User: The site I'm studying on this target is strands and loops crowded with acidic side chains, with arginines scattered among them and small, weakly polar patches between. A binder needs positive charge for the acids without pushing against the arginines. The target is a YcnI-like domain-containing protein from Caulobacterales.

Target: MGVLKPWLMAAAFAALPGLATAHVAADPGRAQAGAYQAVVFRVGHGCGEAATTALRIELPTEMASARPQPKPGWTLEIERQDGKVTAVTWRGELPDDQFDEFAMLFKLPDQPATLYFPTVQSCGADESQWTEIPSAGERASHPAPALVVTPKAAAAETHQH

The binder is a helical minibinder of 68 residues.

Starting binder: QPPTPAERAELEARLAEVKVFHERRVAKLLRELVESGGKDAKDVARRLKSAQKIYERQRNWILSRLAQ

The two are predicted to dock like this:
């Protein structure tokens, strides 16, 4: 019994949920270059016990295009520069004891990269900024949501019949 | 599309709010630096730079709408 079982290792990761529940996260965390990819930005809590009243997400300059999903009961605001979407804001109310997801449909860039989405979560008069872009080897205390853009698959699966 | 009078009032209120939030964020970061005795200086510098960039982009977008 000198080897940790996979179940025990999974339980150890589950024992650290507090670090993951405080930030805004992108899902999926990985997608292929050049794809049309829907990405949700999950908000799990307000600021302390205060409700979330706005979520502003900045887009990386590499993003080819973005279409935010409208959310019933929320106002959607799109910032543009030179015809290109640069940020999207949903304004509404999300109680602290609830979660929600805010979606965008992206056309991902053709080159592999890690994309960061600086995000400001407003809670009435308070806010949480999820805007840090980590340097190599450094831990960010308030990281921006991230999406890893991977190389395109070289070919579709091929079957000879 | 020029903002309506109601939209203009909302943009002006938003501009004031963005300034207040930025000032609170900067004050909090400087307090963290002091409380750590300077140990967090690199982290605080990065977070201040990031916060300044976010504030400037929010402010500039609002100002561009108000100038229409």
């Amino acid at each position: 019994m000198g080897v940790l079982k996979p179940w025990l290792m999974a339980a150890a990761f589950a024992a650290l949920p507090g670090l993951a529940t405080a930030h805004v996260a992108a899902d999926p965390g990985r997608a292929q270059a050049g794809a049309y990819q829907a990405v949700v930005f999950r908000v799990g809590h307000g600021c302390g016990e205060a409700a979330t009243t706005a979520l502003r997400i900045e887009l990386p300059t590499e993003m080819a295009s973005a279409r935010p999903q409208p959310k019933p009961g929320w106002t959607l605001e799109i910032e543009r520069q030179d015809g290109k979407v640069t940020a999207v804001t949903w304004r509404g109310e999300l109680p602290d004891d609830q979660f929600d997801e805010f979606a965008m449909l992206f056309k991902l860039p053709d080159q592999p990269a890690t994309l960061y989405f600086p995000t400001v979560q407003s809670c009435g008069a308070d806010e949480s900024q999820w805007t840090e872009i980590p340097s190599a080897g450094e831990r960010a205390s308030h990281p921006a949501p991230a999406l890893v853009v991977t190389p395109k698959a070289a070919a579709a699966e091929t079957h000879q019949h | 599309q020029p903002p309506t009078p109601a939209e203009r009032a909302e943009l002006e209120a938003r501009l004031a709010e963005v300034k207040v939030f930025h000032e609170r964020r900067v004050a909090k970061l400087l307090r963290e630096l002091v409380e750590s005795g300077g140990k967090d200086a690199k982290d605080v510098a990065r977070r201040l730079k990031s916060a300044q960039k976010i504030y400037e982009r929010q402010r500039n977008w609002i100002l561009s709408r108000l100038a229409q």

What faces what?

Model: Structures and outcomes here are all computed, not measured, so read every binding effect as a model's prediction. Binder helix 1 lies near target residues Ala125 to Gln129, with Arg14 close to target Arg91. Helix 2 runs past Glu138, Glu132, Thr131 and Glu58 to Glu79.

User: Start with Phe21 on helix 1. Is the effect of F21R on affinity positive, negative, or null?

Model: Negative, by prediction, so the parent sequence stays as it is. Phe21 packs against target Ala125. The model finds no trustworthy placement for the mutant, so Arg21 has no contacts to read. One likely problem is setting a long, charged chain against a small, nonpolar alanine.

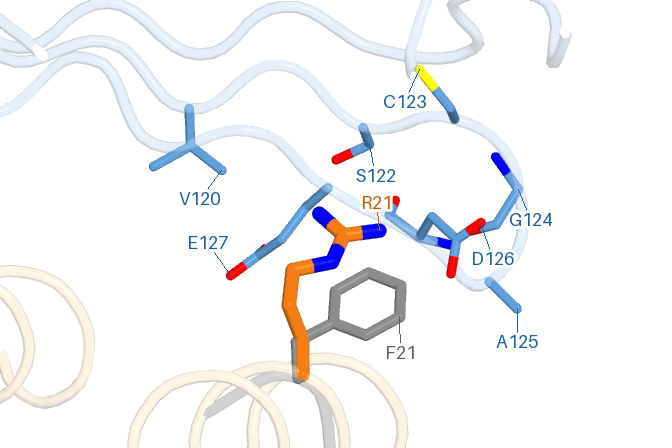
F21R at the target's Ala125, Asp126 and Glu127, with the old side chain gray, the new one orange and target residues blue. In every panel, a dashed line is a polar contact in that particular model; the text counts only contacts that most of the models share.

User: And F21S at the same position? Would that mutant bind better or worse than the parent sequence?

Model: Better, the model predicts, and Ser21 is carried forward. Yet it only grazes Ala125 and Glu127, while binder Lys42 and Arg46 lose their salt bridges to Glu138 and Ile54 loses its packing on Glu58. Serine's small size may suit this spot, but the contacts don't explain the gain.

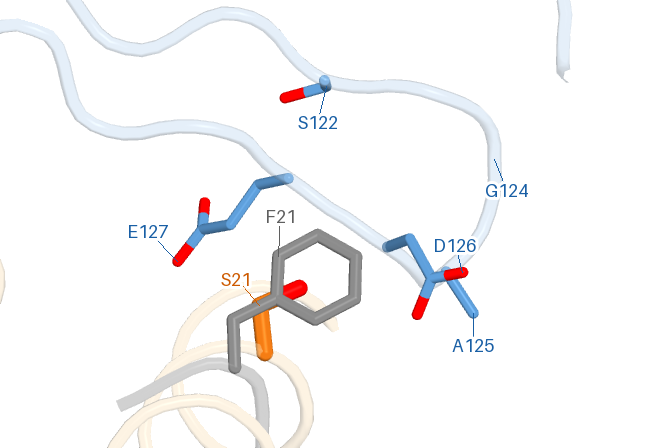
F21S beside the target's Ala125, Asp126 and Glu127.

User: True or false: R25G+R57M+W61F, one substitution on helix 1 and two on helix 2, would favor binding.

Model: False; binding is predicted to be much worse, and the parent sequence is kept. Arg25 has only slight contact with Glu127 and Gln129, but Arg57 packs on Glu58 and forms a salt bridge with it, and Trp61 packs on Glu79. The mutant has no reliable modelled pose. Methionine cannot replace Arg57's charge, a plausible part of the loss, though the three changes can't be separated.

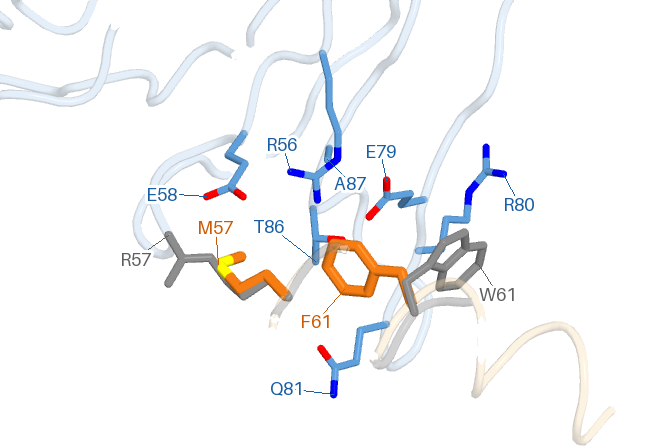
W61F and R57M near the target's Glu58, Glu79 and Arg80.

User: Is R24Q+R57Y likely to make the binder stickier? Position 24 is on helix 1, 57 on helix 2.

Model: No, much less sticky by prediction; neither substitution is kept. Arg24 hydrogen-bonds to the backbone of Ala125, and Arg57 has its salt bridge to Glu58. Again no dependable pose emerges. Both substitutions remove positive charge from an acidic site, which may be the trouble, but the pair doesn't show which matters more.

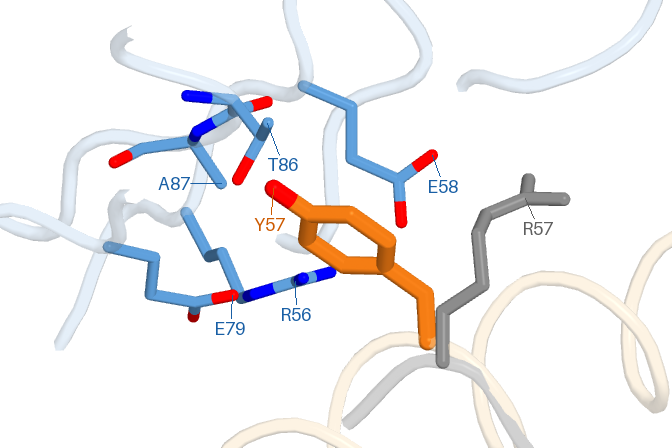
R57Y near the target's Arg56, Glu58 and Glu79.

User: In short, what is the expected effect of R25Y+R47Q+S50N? That's one change on helix 1 and two on helix 2.

Model: A large predicted enhancement, and all three join the parent sequence. Tyr25 packs on Glu127 and Gln129, which Arg25 scarcely reached. Gln47 trades a salt bridge with Glu132 for a hydrogen bond, still packing there. Asn50 keeps Ser50's hydrogen bond to Thr131 and adds packing. Elsewhere, Lys28 gains a salt bridge to Asp126 and a hydrogen bond to the backbone of Glu127, Ile54 reaches Val120, and Asp43 no longer crowds Glu132. Tyrosine's broad ring probably helps, but the credit is shared.

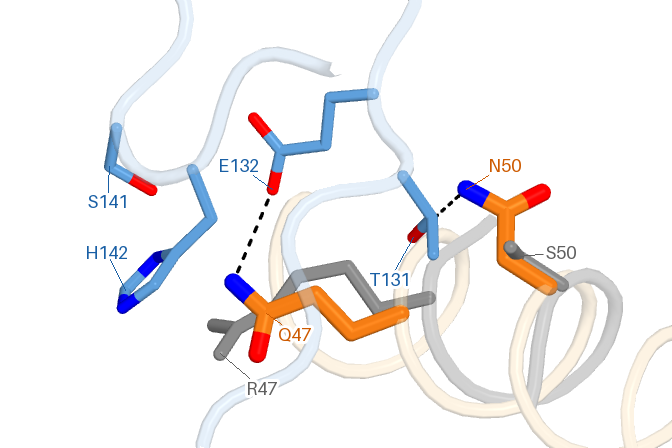
R47Q and S50N by the target's Thr131, Glu132 and His142.

User: Statement: Q58N, on helix 2, would impair recognition of the target. True?

Model: Not true; predicted recognition holds about steady, so Gln58 stays in the parent sequence. Asn58 packs on Arg56 just as Gln58 does. Nearby, Ser21 gains hydrogen bonds to Glu127 and the backbone of Ala125, and Arg24 gains a salt bridge to Asp126, while Lys28 loses both of its contacts. Those shifts may roughly cancel.

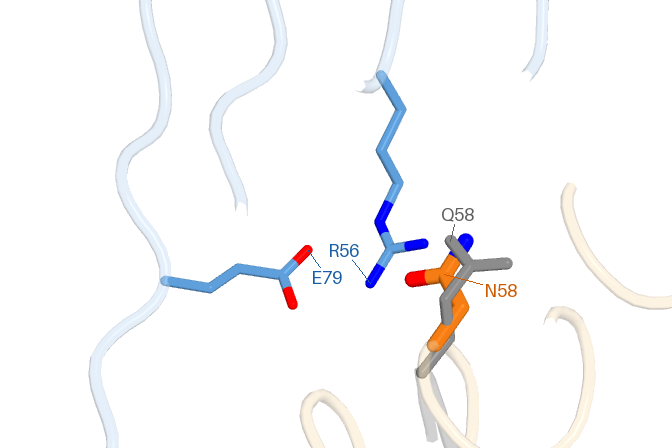
Q58N at the target's Arg56 and Glu79.

User: Now R14Q+W61F, near the ends of the two helices. Positive, negative, or null for affinity?

Model: Negative, by prediction; the parent sequence is unchanged. Arg14 has a salt bridge with Glu77 despite sitting near Arg91, and Gln14 merely brushes Glu77. Phe61 still packs on Glu79 but loses Trp61's hydrogen bond to the backbone of Arg80. The missing charge and the missing polar group on the ring could each contribute.

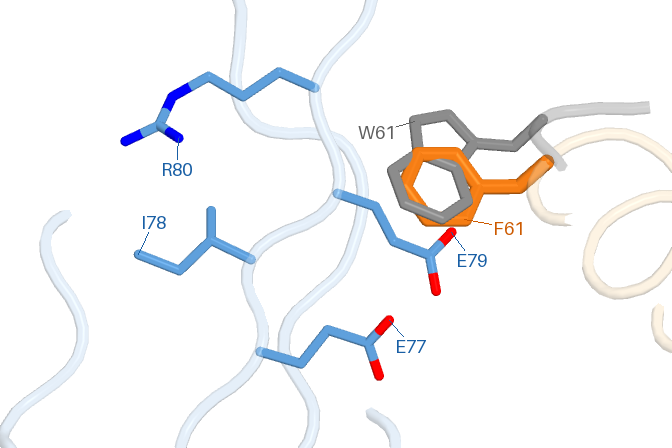
W61F against the target's Glu77, Glu79 and Arg80.

User: K28G is a single substitution on helix 1. Would it bind better or worse than the parent sequence?

Model: Much worse, according to the model, and Lys28 stays. It holds a salt bridge to Asp126 and a hydrogen bond to the backbone of Glu127. Glycine has no side chain to make either, and the mutant gets no convincing pose. As nothing else changes, the predicted loss belongs to this position.

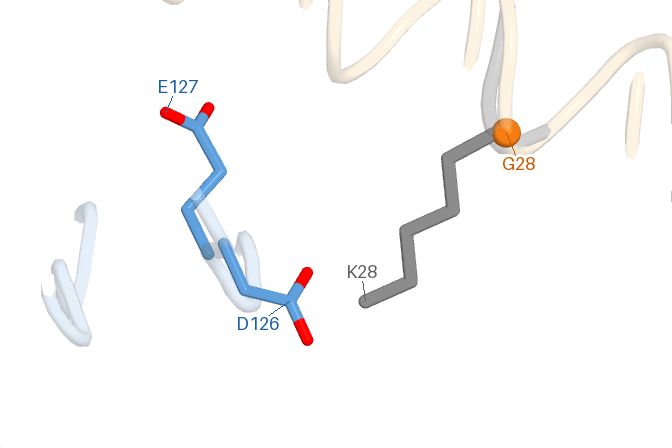
K28G beside the target's Asp126 and Glu127.

User: True or false: R14K+Q47K would favor binding.

Model: False; it would strongly disfavor binding, by prediction, so neither lysine is kept. Arg14 pairs with Glu77, and Gln47 hydrogen-bonds to and packs on Glu132. Lysine keeps the positive charge at 14 and adds one near an acid at 47, so simple charge matching doesn't explain the result. With no trusted pose, the cause stays open.

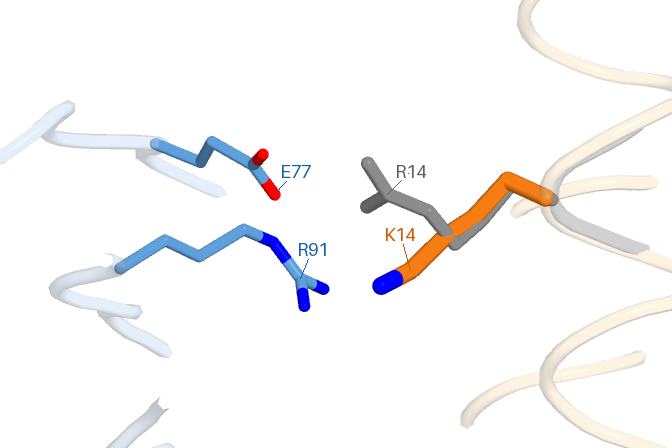
R14K between the target's Glu77 and Arg91.

User: Is R46Y+Q47T+I54S, all on helix 2, likely to make the binder stickier?

Model: No, far less sticky in the model's view; the parent sequence remains. Tyr46 actually gains contacts, packing on Glu132 and Glu138 and hydrogen-bonding to the backbone of Ile133. Thr47 keeps the hydrogen bond to Glu132 but not the packing. Ser54 hydrogen-bonds to Glu58 and packs on Thr131 but gives up Val120. The binder also shifts, costing Lys28 both its contacts and Asn50 its hydrogen bond to Thr131. Losing greasy contact at 54 may contribute, though the three changes are entangled.

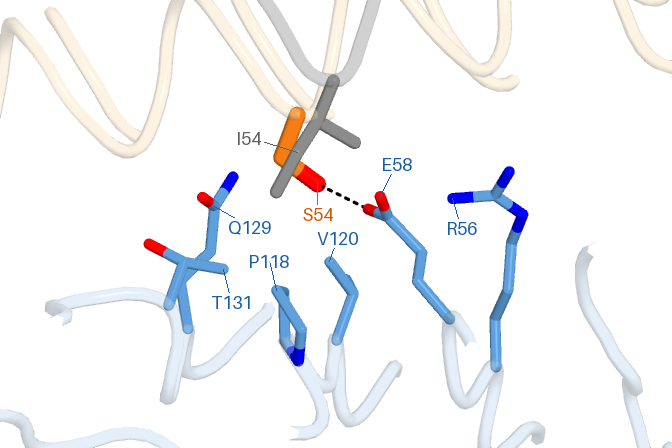
I54S near the target's Glu58, Val120 and Thr131.

User: What is the expected effect of R14W+Y25Q+A51L, with 14 and 25 on helix 1 and 51 on helix 2?

Model: Expected to diminish binding greatly, so none is carried forward. Arg14 pairs with Glu77, Tyr25 packs on Glu127 and Gln129, and Ala51 just grazes Gln129. The mutant has no reliable pose. Tryptophan can't supply Arg14's charge, and glutamine lacks Tyr25's ring; either might hurt, but the set doesn't separate them.

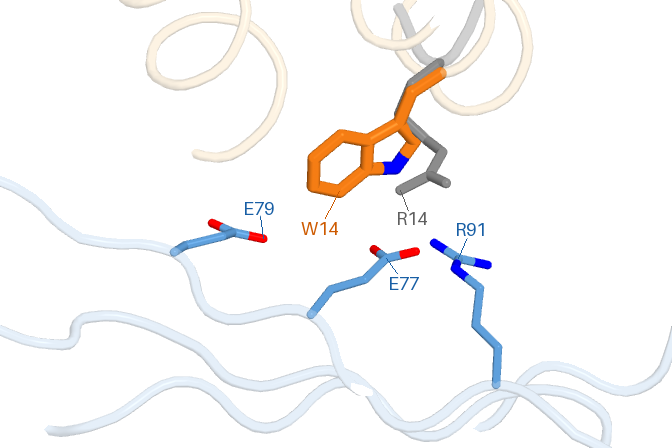
R14W near the target's Glu77, Glu79 and Arg91.

User: Statement: N50Y+Q58R, both on helix 2, would impair recognition. True?

Model: Not true; recognition is predicted to improve, and both enter the parent sequence. Tyr50 packs on Thr131, Glu132 and Ile133 and hydrogen-bonds to the backbone of Ile133, where Asn50 met only Thr131. Arg58 still packs on Arg56, despite the like charge, and gains a salt bridge to Glu127. Ser21 and Arg24 gain contacts at Ala125 to Glu127, while Lys28 loses its salt bridge and Gln47 its hydrogen bond to Glu132. Tyrosine's larger surface is a likely help, but the two share the credit.

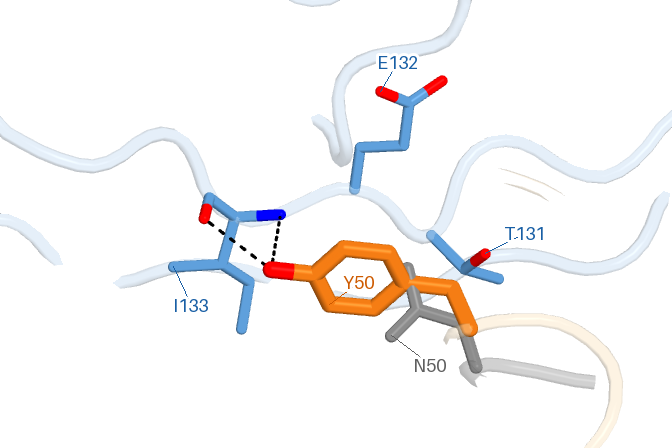
N50Y against the target's Thr131, Glu132 and Ile133.

User: Next, R14S+R46K+A51D. Position 14 is on helix 1, the others on helix 2. Positive, negative, or null?

Model: Strongly negative, by prediction; the parent sequence holds. Arg14 pairs with Glu77 and packs on Arg91, Arg46 has a salt bridge to Glu132, and Ala51 lightly touches Gln129. No pose is trusted for the mutant. Ser14 drops a positive charge and Asp51 adds a negative one to an acidic neighborhood, which may hurt. Lys46 keeps its charge, so its share is unclear.

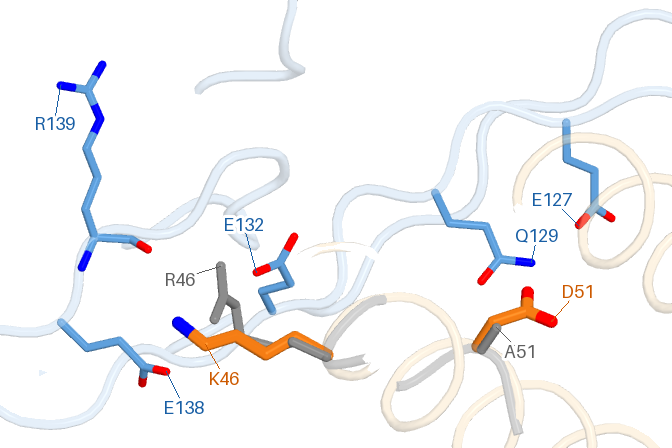
R46K and A51D near the target's Gln129, Glu132 and Glu138.

User: And Q47K+R57Y on helix 2: better or worse than the parent sequence?

Model: Much worse, the model predicts, and both original residues stay. Gln47 now hydrogen-bonds to and packs on His142, while Arg57 keeps its salt bridge to Glu58. The mutant lacks a credible pose. Tyr57 can't replace that charge pair, a reasonable suspect, but Lys47 may matter too.

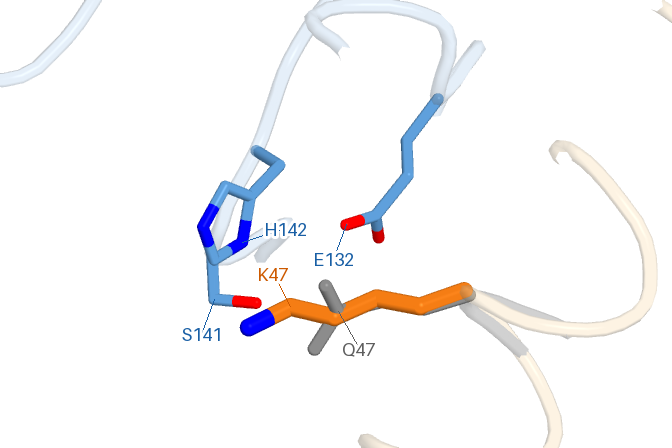
Q47K by the target's Glu132, Ser141 and His142.

User: True or false: A51L alone, on helix 2, would favor binding.

Model: False; it is predicted to disfavor binding, so Ala51 stays. Leu51 does pack on Gln129, which Ala51 barely meets. But Lys28 loses its hydrogen bond to the backbone of Glu127, and Ile54 loses its packing on Glu58 and Val120. The extra bulk may disturb those neighbors.

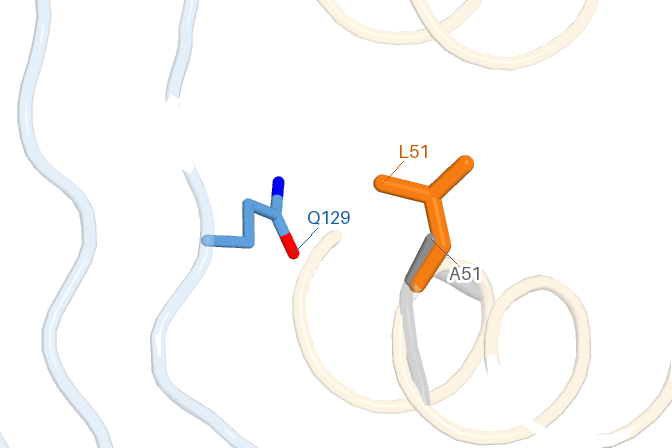
A51L at the target's Gln129.

User: Is Y25N+Y50L+R57Y, one change on helix 1 and two on helix 2, likely to make the binder stickier?

Model: No, much less sticky by prediction; the parent sequence stands. Tyr25 packs on Glu127 and Gln129, Tyr50 covers Thr131 to Ile133 with a hydrogen bond to the backbone of Ile133, and Arg57 pairs with Glu58. The mutant yields no dependable pose. It removes two aromatic rings and a charge partner, a plausible cause, without showing which counts most.

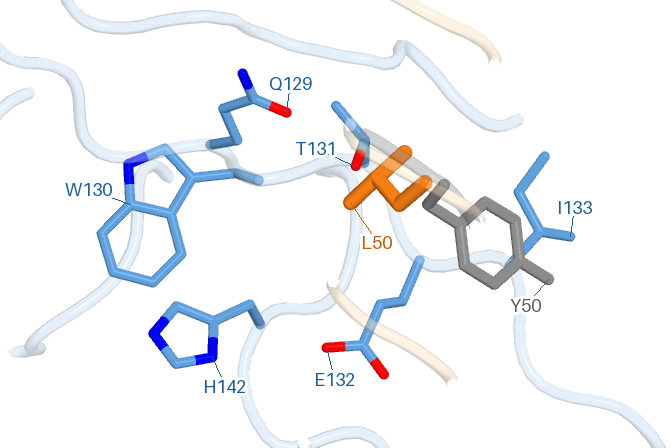
Y50L near the target's Thr131, Glu132 and Ile133.

User: Which sequence comes out best overall?

Model: The parent sequence as it now stands, with F21S+R25Y+R47Q+S50Y+Q58R relative to the start. Its predicted binding is far better than the starting design's, with a confident modelled interface.

Final binder: QPPTPAERAELEARLAEVKVSHERYVAKLLRELVESGGKDAKDVARQLKYAQKIYERRRNWILSRLAQ

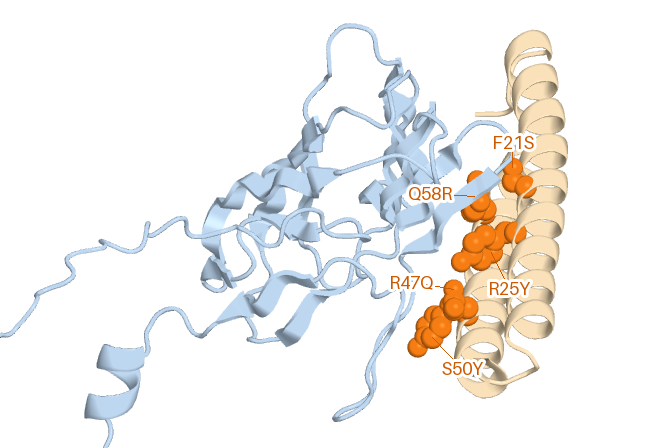
The whole final complex, target pale blue and binder pale orange, with side chains changed from the start as orange spheres.

User: So what does this target want from a binder?

Model: The predictions favor positive charge placed opposite particular acids. Lys28 has the clearest support, since removing it alone is predicted to be very costly. Arg57 opposite Glu58 and Arg14 opposite Glu77 look important too: every replacement tried at either loses, though always alongside other changes. Even lysine fails at 14 in such a pair, so charge may not be the whole requirement.

Aromatic residues suit positions 25 and 50, where tyrosines spread over Glu127 and Gln129, and over Thr131 to Ile133. Trp61 and Ile54 are best kept, with the same caution about combined changes. Position 21 favors small, polar serine over phenylalanine or arginine. Position 47 favors glutamine near Glu132 and His142; both mutants with lysine there lose, each with a second change. Position 58 tolerates asparagine, and arginine there arrives in a winning pair.

What to avoid is bulk at 51, where leucine alone is predicted to hurt, and trading away the charges that face acids. A new contact is no guarantee either: Leu51 and Tyr46 both gain some in mutants predicted to bind worse.